# Minibinder swaps against a GNAT family acetyltransferase

A phenylalanine on a target loop, followed by a proline and a valine, gives this site a distinctly hydrophobic edge. The target is a GNAT family acetyltransferase from Gammaproteobacteria, and its partner is a 92-residue minibinder. Every structure here is modelled, and every binding outcome is a prediction from those models rather than a measurement.

Target sequence: MNAQLYKEFKIIEKAFWSEICENNIRIGDHTHCFMTPMDAPIFNFIYLRQGATENSFQQASTLFISQKKEHILVLPESLLSEFDSIIKQEGYTGDGMTTAMYLNLSETIYPTYQNNPCDIILTNHDLKQWAHPLRTAFPVGDDGTIVNEYIRYHQKALDNNANILHYALLVNGNPVSSLTLTLHENLARFDDIGTDIAYQGNGYASHLITHVLEFCNEQGIERCFLDASADGLELYRKFGFKSLFNYLSFIKNA

Starting binder, the first working design: MLSEEEKRYKKALKAFLARLFQSRAFGNGQKVKKVLENPENKKRFEDALRELVRTGEEQELTFPLDDGSTLIITMRADGEEFYYTFEVKEPS

Computed backbone of the complex, before any changes:
Amino acid sequence: MNAQLYKEFKIIEKAFWSEICENNIRIGDHTHCFMTPMDAPIFNFIYLRQGATENSFQQASTLFISQKKEHILVLPESLLSEFDSIIKQEGYTGDGMTTAMYLNLSETIYPTYQNNPCDIILTNHDLKQWAHPLRTAFPVGDDGTIVNEYIRYHQKALDNNANILHYALLVNGNPVSSLTLTLHENLARFDDIGTDIAYQGNGYASHLITHVLEFCNEQGIERCFLDASADGLELYRKFGFKSLFNYLSFIKNA
Amino acid sequence: MLSEEEKRYKKALKAFLARLFQSRAFGNGQKVKKVLENPENKKRFEDALRELVRTGEEQELTFPLDDGSTLIITMRADGEEFYYTFEVKEPS
């Protein structure tokens, strides 16, 4: 793993999560906790980095358990052999793998996509437009409660002058695709890339990503990062994103 | 006015949606989302969730994935709280 890219990944990752989560706590230099007041595991997680110890992990786990918080444990795949036994002993259940990816903006590839009519807007003044596709991307019913909580955290970050831009792609005035852009110095990070189920397969995500990458280039951004599920890898590779490392997640129920 | 069982179902579903929404950042949630886009799978999920609420007994659903692996959704009740795990078992 490239040490400079990993350092940059950590910087922009912290820039995003520190603004969205109410608390971030370091236990030593290599175990980071991110917390919200929500009862659900959303944004309650422990991040183990190279140099973390079993003791620092156990202290972090105890912190969440003492507050009765369901949480996620996240660690690079390379650390699994060191922590596998303690993770199982502490009652964590495997929850999948995610790929951290990066793009050198000078190496951006702009793929061909369906160029259907749409408008792209910055929605920092009305986060409901940005949030709508995040809600409609789910296949089961939703009363909007979870997304409304997410809006509140993003609104709080904006009220604190966080450098987070909330893009929405509109079709006939309806928000159908979203992207959250976090900026810090010459680094960027994408989060919350989602498209309404009824509008998927029409090139809208690619169109929105293209728009935002063009903006990043105009702003002098050198590198963009994101976390990809397995389903997203092919999409991001079309833009020139490369894999940086894999990390694993585990859940501990409250 | 909703029945007590319907109130519990809505609470269980809310907890599931929170867990699924969280997985946009980490984990197997995108696989779960994709599987449940199929109406037959969605109905199996809804029926299992109603059974969890009715009986309190743990439910397990398995779904084949395109790469030959298996997605396992475990649903558990503990008092008034509902918990979910999303595991992937590799083919062997």
């Amino acid at each position: 793993m490239n040490a400079q890219l990993y350092k940059e990944f950590k910087i922009i990752e912290k820039a995003f999560w520190s603004e969205i989560c109410e608390n971030n706590i370091r236990i030593g230099d290599h175990t980071h906790c991110f917390m919200t007041p929500m009862d659900a595991p959303i944004f309650n997680f422990i991040y183990l980095r190279q140099g973390a110890t079993e003791n620092s992990f156990q202290q972090a786990s105890t912190l969440f358990i003492s507050q009765k918080k369901e949480h996620i444990l996240v660690l690079p795949e390379s650390l699994l052999s060191e922590f596998d036994s303690i993770i199982k002993q502490e009652g964590y259940t495997g929850d999948g793998m995610t790929t951290a990816m990066y793009l050198n903006l000078s190496e951006t590839i702009y793929p061909t996509y369906q160029n259907n009519p749409c408008d792209i807007i910055l929605t920092n003044h009305d986060l409901k437009q940005w949030a709508h596709p995040l809600r409609t991307a789910f296949p089961v019913g939703d009363d909007g409660t979870i997304v409304n909580e997410y809006i509140r955290y993003h609104q709080k970050a904006l009220d604190n002058n966080a450098n987070i831009l909330h893009y929405a792609l509109l079709v006939n005035g309806n928000p159908v695709s979203s992207l959250t852009l976090t900026l810090h110095e010459n680094l960027a990070r994408f989060d919350d890339i989602g498209t309404d189920i009824a509008y998927q397969g029409n090139g809208y995500a690619s169109h929105l990503i293209t728009h935002v990458l063009e903006f990043c280039n105009e702003q002098g951004i050198e590198r963009c990062f994101l976390d990809a599920s397995a389903d997203g890898l092919e999409l991001y590779r079309k833009f020139g994103f490369k894999s940086l490392f894999n990390y694993l997640s585990f859940i501990k129920n409250a | 006015m909703l029945s007590e069982e319907e109130k519990r179902y809505k609470k269980a579903l809310k907890a599931f949606l929170a867990r699924l929404f969280q997985s946009r950042a980490f984990g197997n949630g995108q696989k779960v989302k994709k599987v449940l886009e199929n109406p037959e799978n969605k109905k199996r999920f809804e029926d299992a969730l109603r059974e969890l609420v009715r009986t309190g007994e743990e439910q397990e659903l398995t779904f084949p994935l395109d790469d030959g692996s298996t997605l396992i959704i475990t649903m558990r009740a503990d008092g008034e709280e509902f918990y979910y795990t999303f595991e992937v078992k590799e083919p062997s």

## 1. Q22E, L36M, Y84K

Relative to the working design, these swaps are predicted to strongly disfavor complex formation. Beforehand, binder Gln22 rests against target Ile42 and Ile72, binder Leu36 meets target Pro139, and binder Tyr84 only grazes the surface. The variant cannot be placed reliably. A charge beside two isoleucines may be costly, but no swap is tested alone.

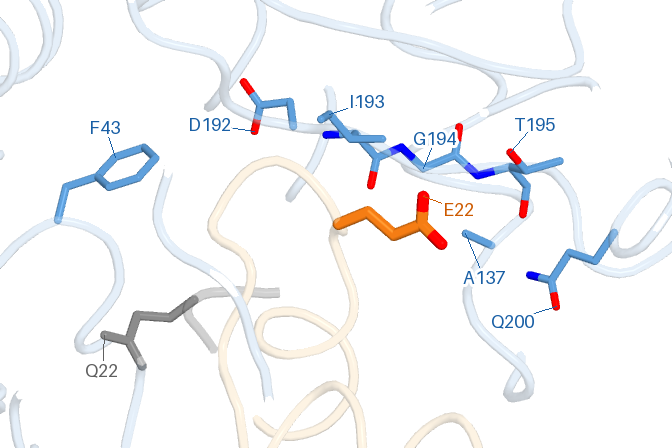
Q22E laid onto the earlier design's pose near target Phe43, Ala137 and Asp192, with the old side chain gray, the new one orange and target residues blue. Throughout, dashed lines are the polar contacts of just the one model drawn; a bond that most other predictions lack is treated as absent in the text.

## 2. A18I, F21M, K33L

Predicted binding strength for this variant is lower than for the working design. Binder Phe21 sits among target Ile42, Phe138, Ile146 and Tyr150, whereas methionine keeps only Ile146 and Tyr150. Binder Ile18 adds target Pro41, and binder Leu33 retains the lysine's partners. The flexible methionine probably fills this hydrophobic pocket less well than a ring.

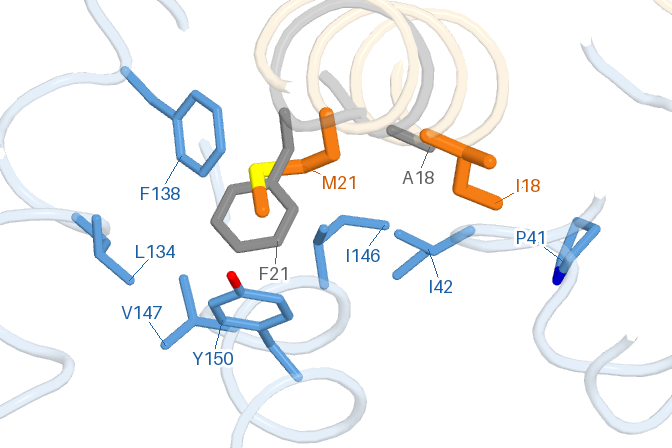
F21M and A18I with target Pro41, Ile42, Phe138, Ile146 and Tyr150.

## 3. L17I, R19Q, A25D

This variant's modelled binding is far weaker than that of the working design, and no dependable pose emerges. In the binder's first helix, R19Q removes the charge that pairs with target Asp95, A25D puts a carboxylate where alanine meets target Trp17, and L17I reshapes a side chain lying against target Val140 and Asp142. Any of these could contribute.

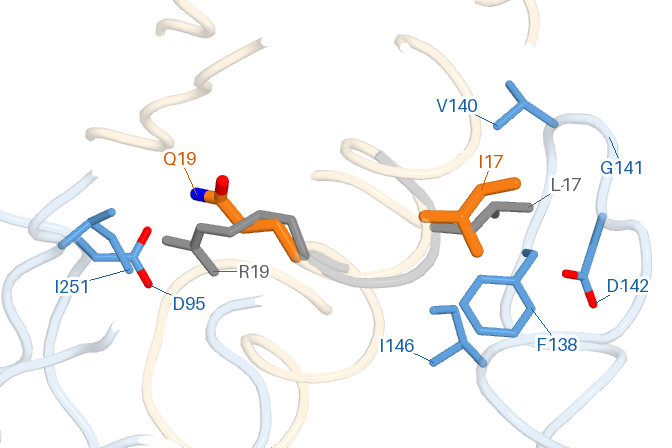
L17I and R19Q with target Asp95, Val140, Asp142 and Ile251.

## 4. A18S, K42N

This pair is predicted to impair binding. Binder Ser18 still touches target Ile146, though a hydroxyl is a less natural partner for it. In the binder's third helix, Lys42 hydrogen-bonds to the backbone of target Pro139 and leans on Val140 beside it. The shorter asparagine scarcely reaches that loop, which may explain the decline.

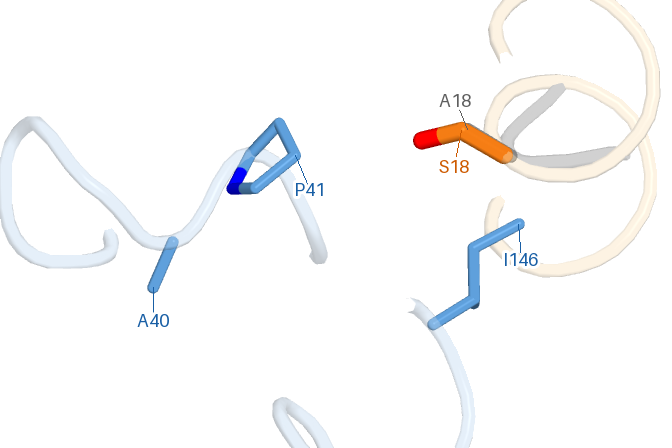
A18S with target Ala40, Pro41 and Ile146.

## 5. R24T, N28H, Y83H

In the prediction, this form performs worse than the working design. Binder Thr24 gives up the arginine's salt bridge to target Asp192. Binder His28 keeps the backbone pairing with target Asp95 but loses the asparagine's additional hydrogen bond there. Binder His83 holds target Asn253 while releasing Glu70 and Ala254. The cost may be spread across these sites.

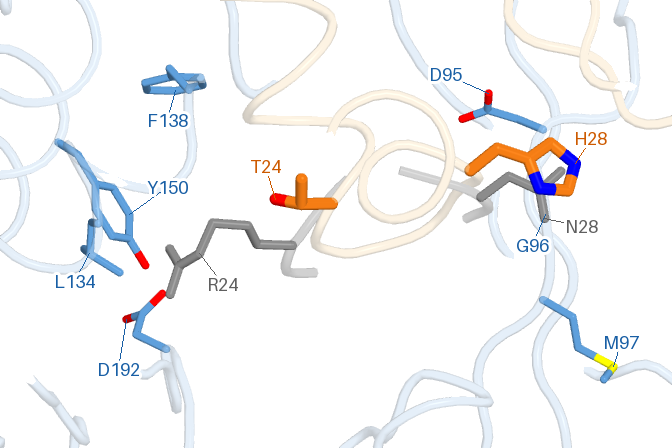
N28H and R24T with target Asp95, Gly96 and Asp192.

## 6. K14F, K31Y

According to the structural model, these swaps decrease binding. Binder Phe14 adds target Ala40 and Ile146 to the lysine's contact with Thr145, and binder position 31 stays peripheral. Elsewhere, binder Asn28 loses a hydrogen bond to target Asp95, and binder Lys33 leaves target Pro139. Such losses may outweigh the added hydrophobic contact.

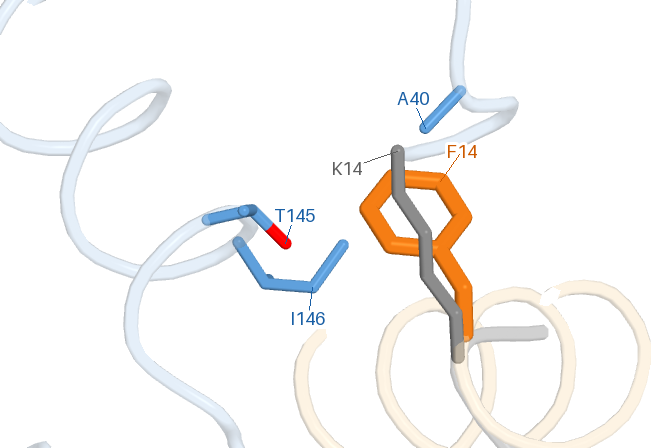
K14F with target Ala40, Thr145 and Ile146.

## 7. F21Y, F26D, Y83F

Compared with the working design, this set is expected to disfavor complex formation heavily, and it yields no trustworthy pose. Binder Phe26 normally lies against target Trp17, Phe45, Val74 and Tyr247, a setting likely to suit aspartate poorly. The other swaps add a hydroxyl to the binder's pocket-filling ring at 21 and remove one at 83, so the cause remains uncertain.

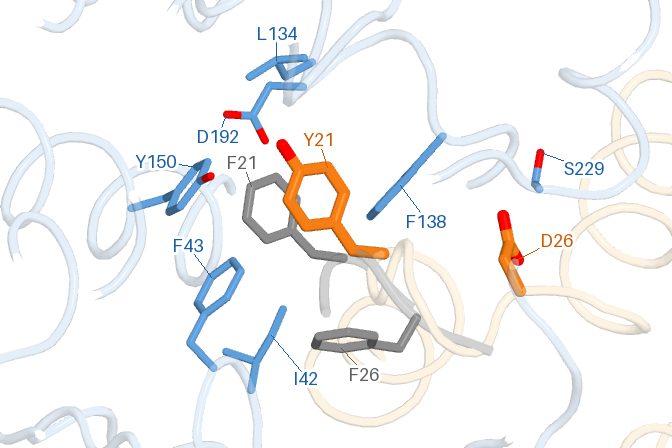
F21Y and F26D with target Ile42, Phe43, Phe138 and Tyr150.

## 8. G27H, N28H, E37H

Computed binding strength falls far below that of the working design. The backbone of binder Gly27, in a loop between helices, hydrogen-bonds to target Thr98. Histidine loses that bond, and binder His28 lets go of target Asp95. Binder His37 gains target Pro139, evidently without compensating. This turn may need glycine's small size and flexibility.

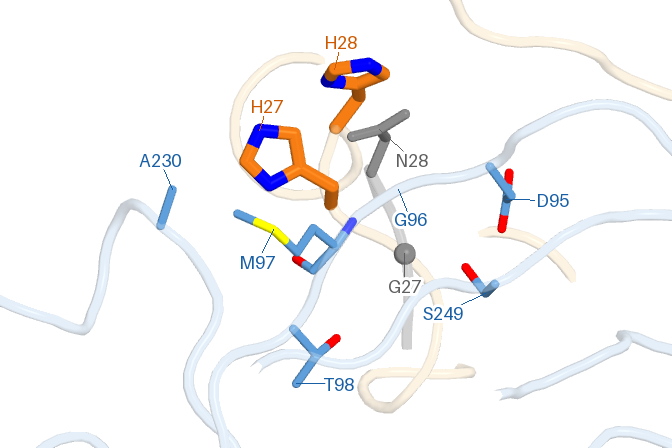
G27H and N28H with target Asp95, Gly96 and Thr98.

## 9. F26L, L36I

This variant's predicted binding is stronger than that of the working design. Binder Leu26 trades the phenylalanine's largely aromatic neighbors for contact with target Thr98, and its backbone hydrogen-bonds to target Thr98 and Ser249. Binder Ile36 stays on target Pro139, while binder Lys34 gains a salt bridge to target Asp231. A smaller hydrophobe at 26 may let the backbone settle closer, though neither swap is isolated. Both carry forward into the working design.

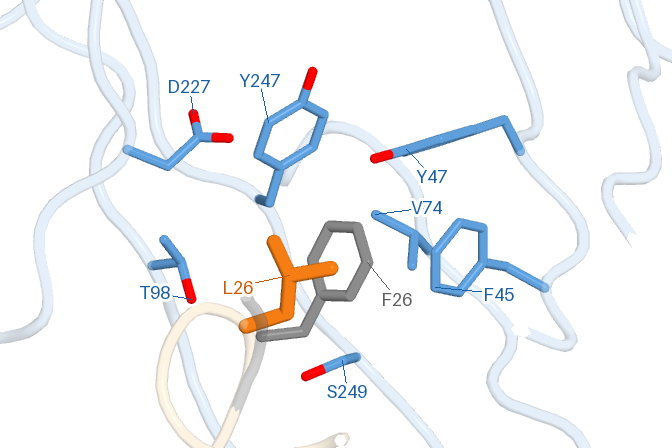
F26L with target Phe45, Val74, Thr98, Tyr247 and Ser249.

## 10. N28G, R76M

These swaps are predicted to impair binding severely, leaving no reliable pose. Binder Arg76 only brushes the target's C-terminus, whereas binder Asn28 pairs backbones with target Asp95 and rests against it. Glycine removes that side chain and may loosen the start of the binder's second helix, making it the likelier cause.

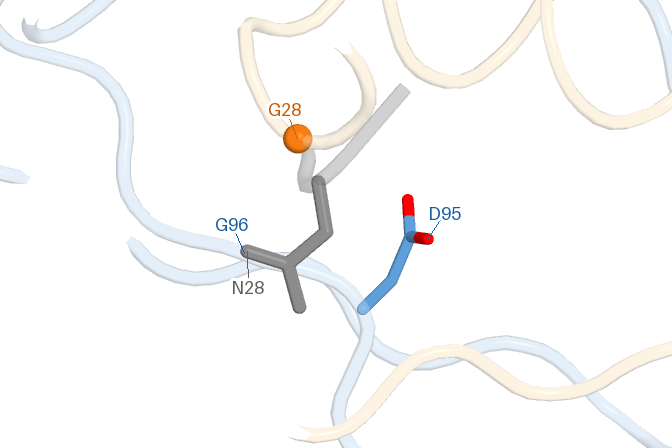
N28G with target Asp95 and Gly96.

## 11. F21W, F86K

Against the target, this form is computed to perform far worse than the working design, and its placement is unresolved. Tryptophan may be too large for the pocket that binder Phe21 occupies. Binder Phe86 hardly meets the target, but a lysine on that strand could disturb the binder's own fold.

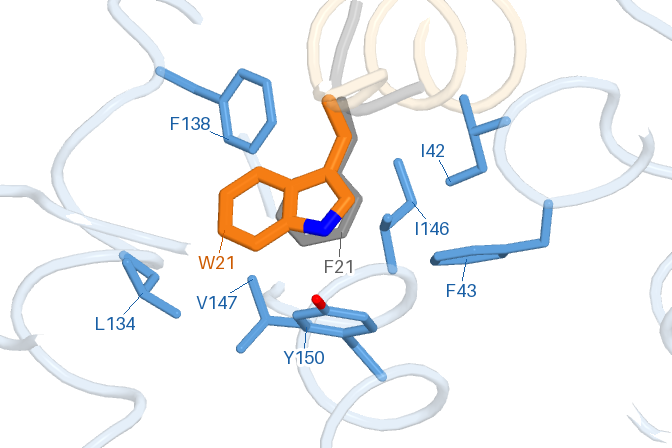
F21W with target Ile42, Phe138, Ile146 and Tyr150.

## 12. R24E, L26Y, F86Y

The model indicates that these swaps sharply decrease binding, and it finds no convincing pose. Binder Glu24 would put a like charge where arginine pairs with target Asp192. Binder Tyr26 restores bulk where leucine fits against target Thr98, and binder Tyr86 adds a hydroxyl at the interface margin. Repulsion and crowding are both plausible.

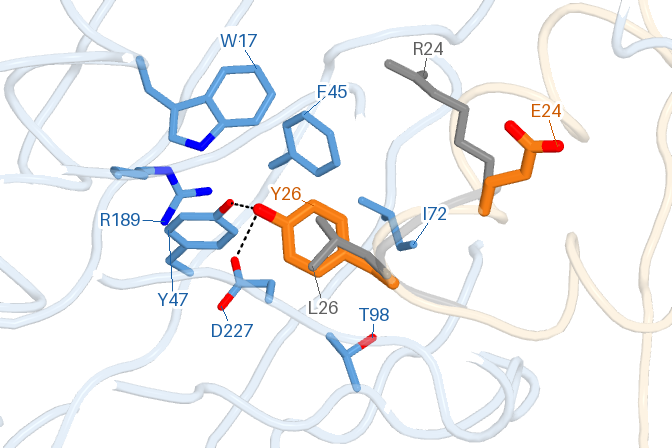
L26Y and R24E with target Trp17, Phe45, Thr98 and Asp227.

## 13. K14S, L17Q, R24M

Relative to the working design, these swaps are predicted to favor complex formation. Binder Gln17 gives up target Val140 and Asp142 but stays against Phe138 and hydrogen-bonds to the backbone of Gly141 in the same loop. Binder Ser14 loses the lysine's hydrogen bond to target Thr145. Binder Met24 exchanges the salt bridge with target Asp192 for contact with target Ala137, and binder Phe21 gains target Phe43. A better fit along the loop may outweigh the lost bonds, but the credit is shared. All three swaps carry forward.

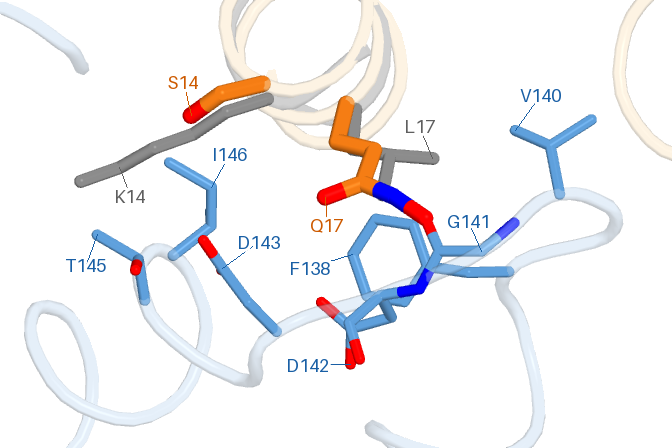
L17Q and K14S with target Phe138, Gly141 and Thr145.

## 14. A18L, F86H

Predicted binding strength is much lower than for the working design, with no credible pose. Binder Ala18 lies against target Ile146, where leucine may crowd the first helix. Histidine at binder position 86 could instead unsettle the fold, and the contacts cannot distinguish these explanations.

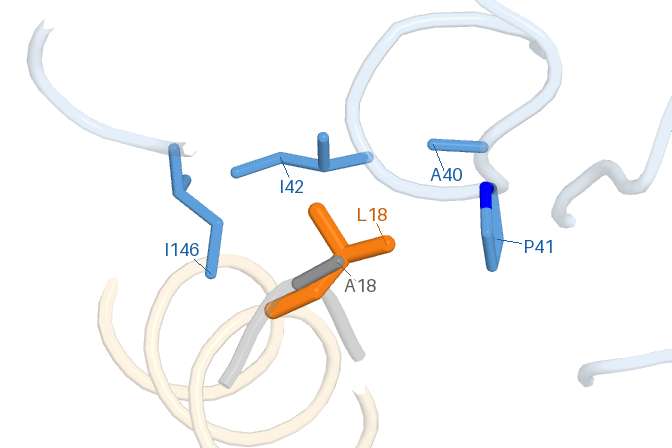
A18L with target Ala40, Pro41, Ile42 and Ile146.

## The final design and what the target favors

Variant 13 is the best overall, carrying K14S, L17Q, R24M, F26L and L36I. It is predicted to bind far better than the starting binder, and its interface is modelled with confidence.

Final sequence: MLSEEEKRYKKALSAFQARLFQSMALGNGQKVKKVIENPENKKRFEDALRELVRTGEEQELTFPLDDGSTLIITMRADGEEFYYTFEVKEPS

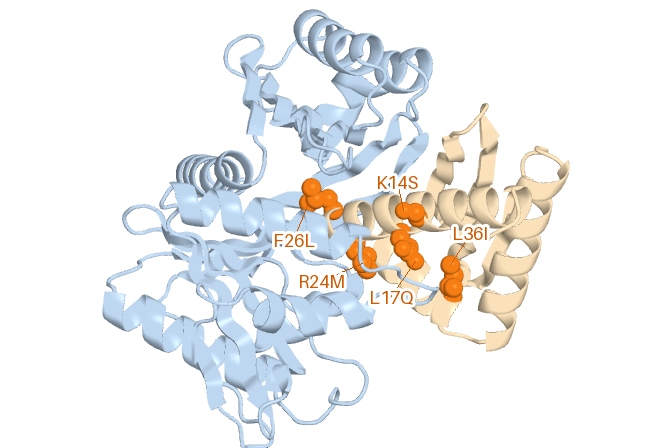
The whole final complex, with the target pale blue, the binder pale orange and side chains that differ from the start as orange spheres.

The predictions favor an interface built around the binder's first helix. Binder Phe21 fills the pocket of target Phe43, Phe138, Ile146 and Tyr150, and variants with methionine, tyrosine or tryptophan there all fare worse. Binder position 26 appears to suit a medium hydrophobe: in the final model, leucine meets target Phe45, Val74 and Asp227, with its backbone bonded to target Ser249. Small, nonpolar alanine is favored at binder position 18. Along the target's Ala137 to Gly141 stretch, the favored binder offers a hydrogen-bonding Gln17, nonpolar Met24 and Ile36, and a long Lys42.

Target Asp95 is the polar anchor, held by binder Arg19, Ser23 and Asn28, with Gly27 forming the adjacent turn. The salt bridge to target Asp192 appears dispensable. Because every swap is tested alongside others, these preferences are inferences. Within that limit, the predictions argue against acidic side chains at binder positions 22, 24, 25 and 26, against altering the binder's Gly27 and Asn28, and against replacing its Phe86, despite how little that residue touches the target.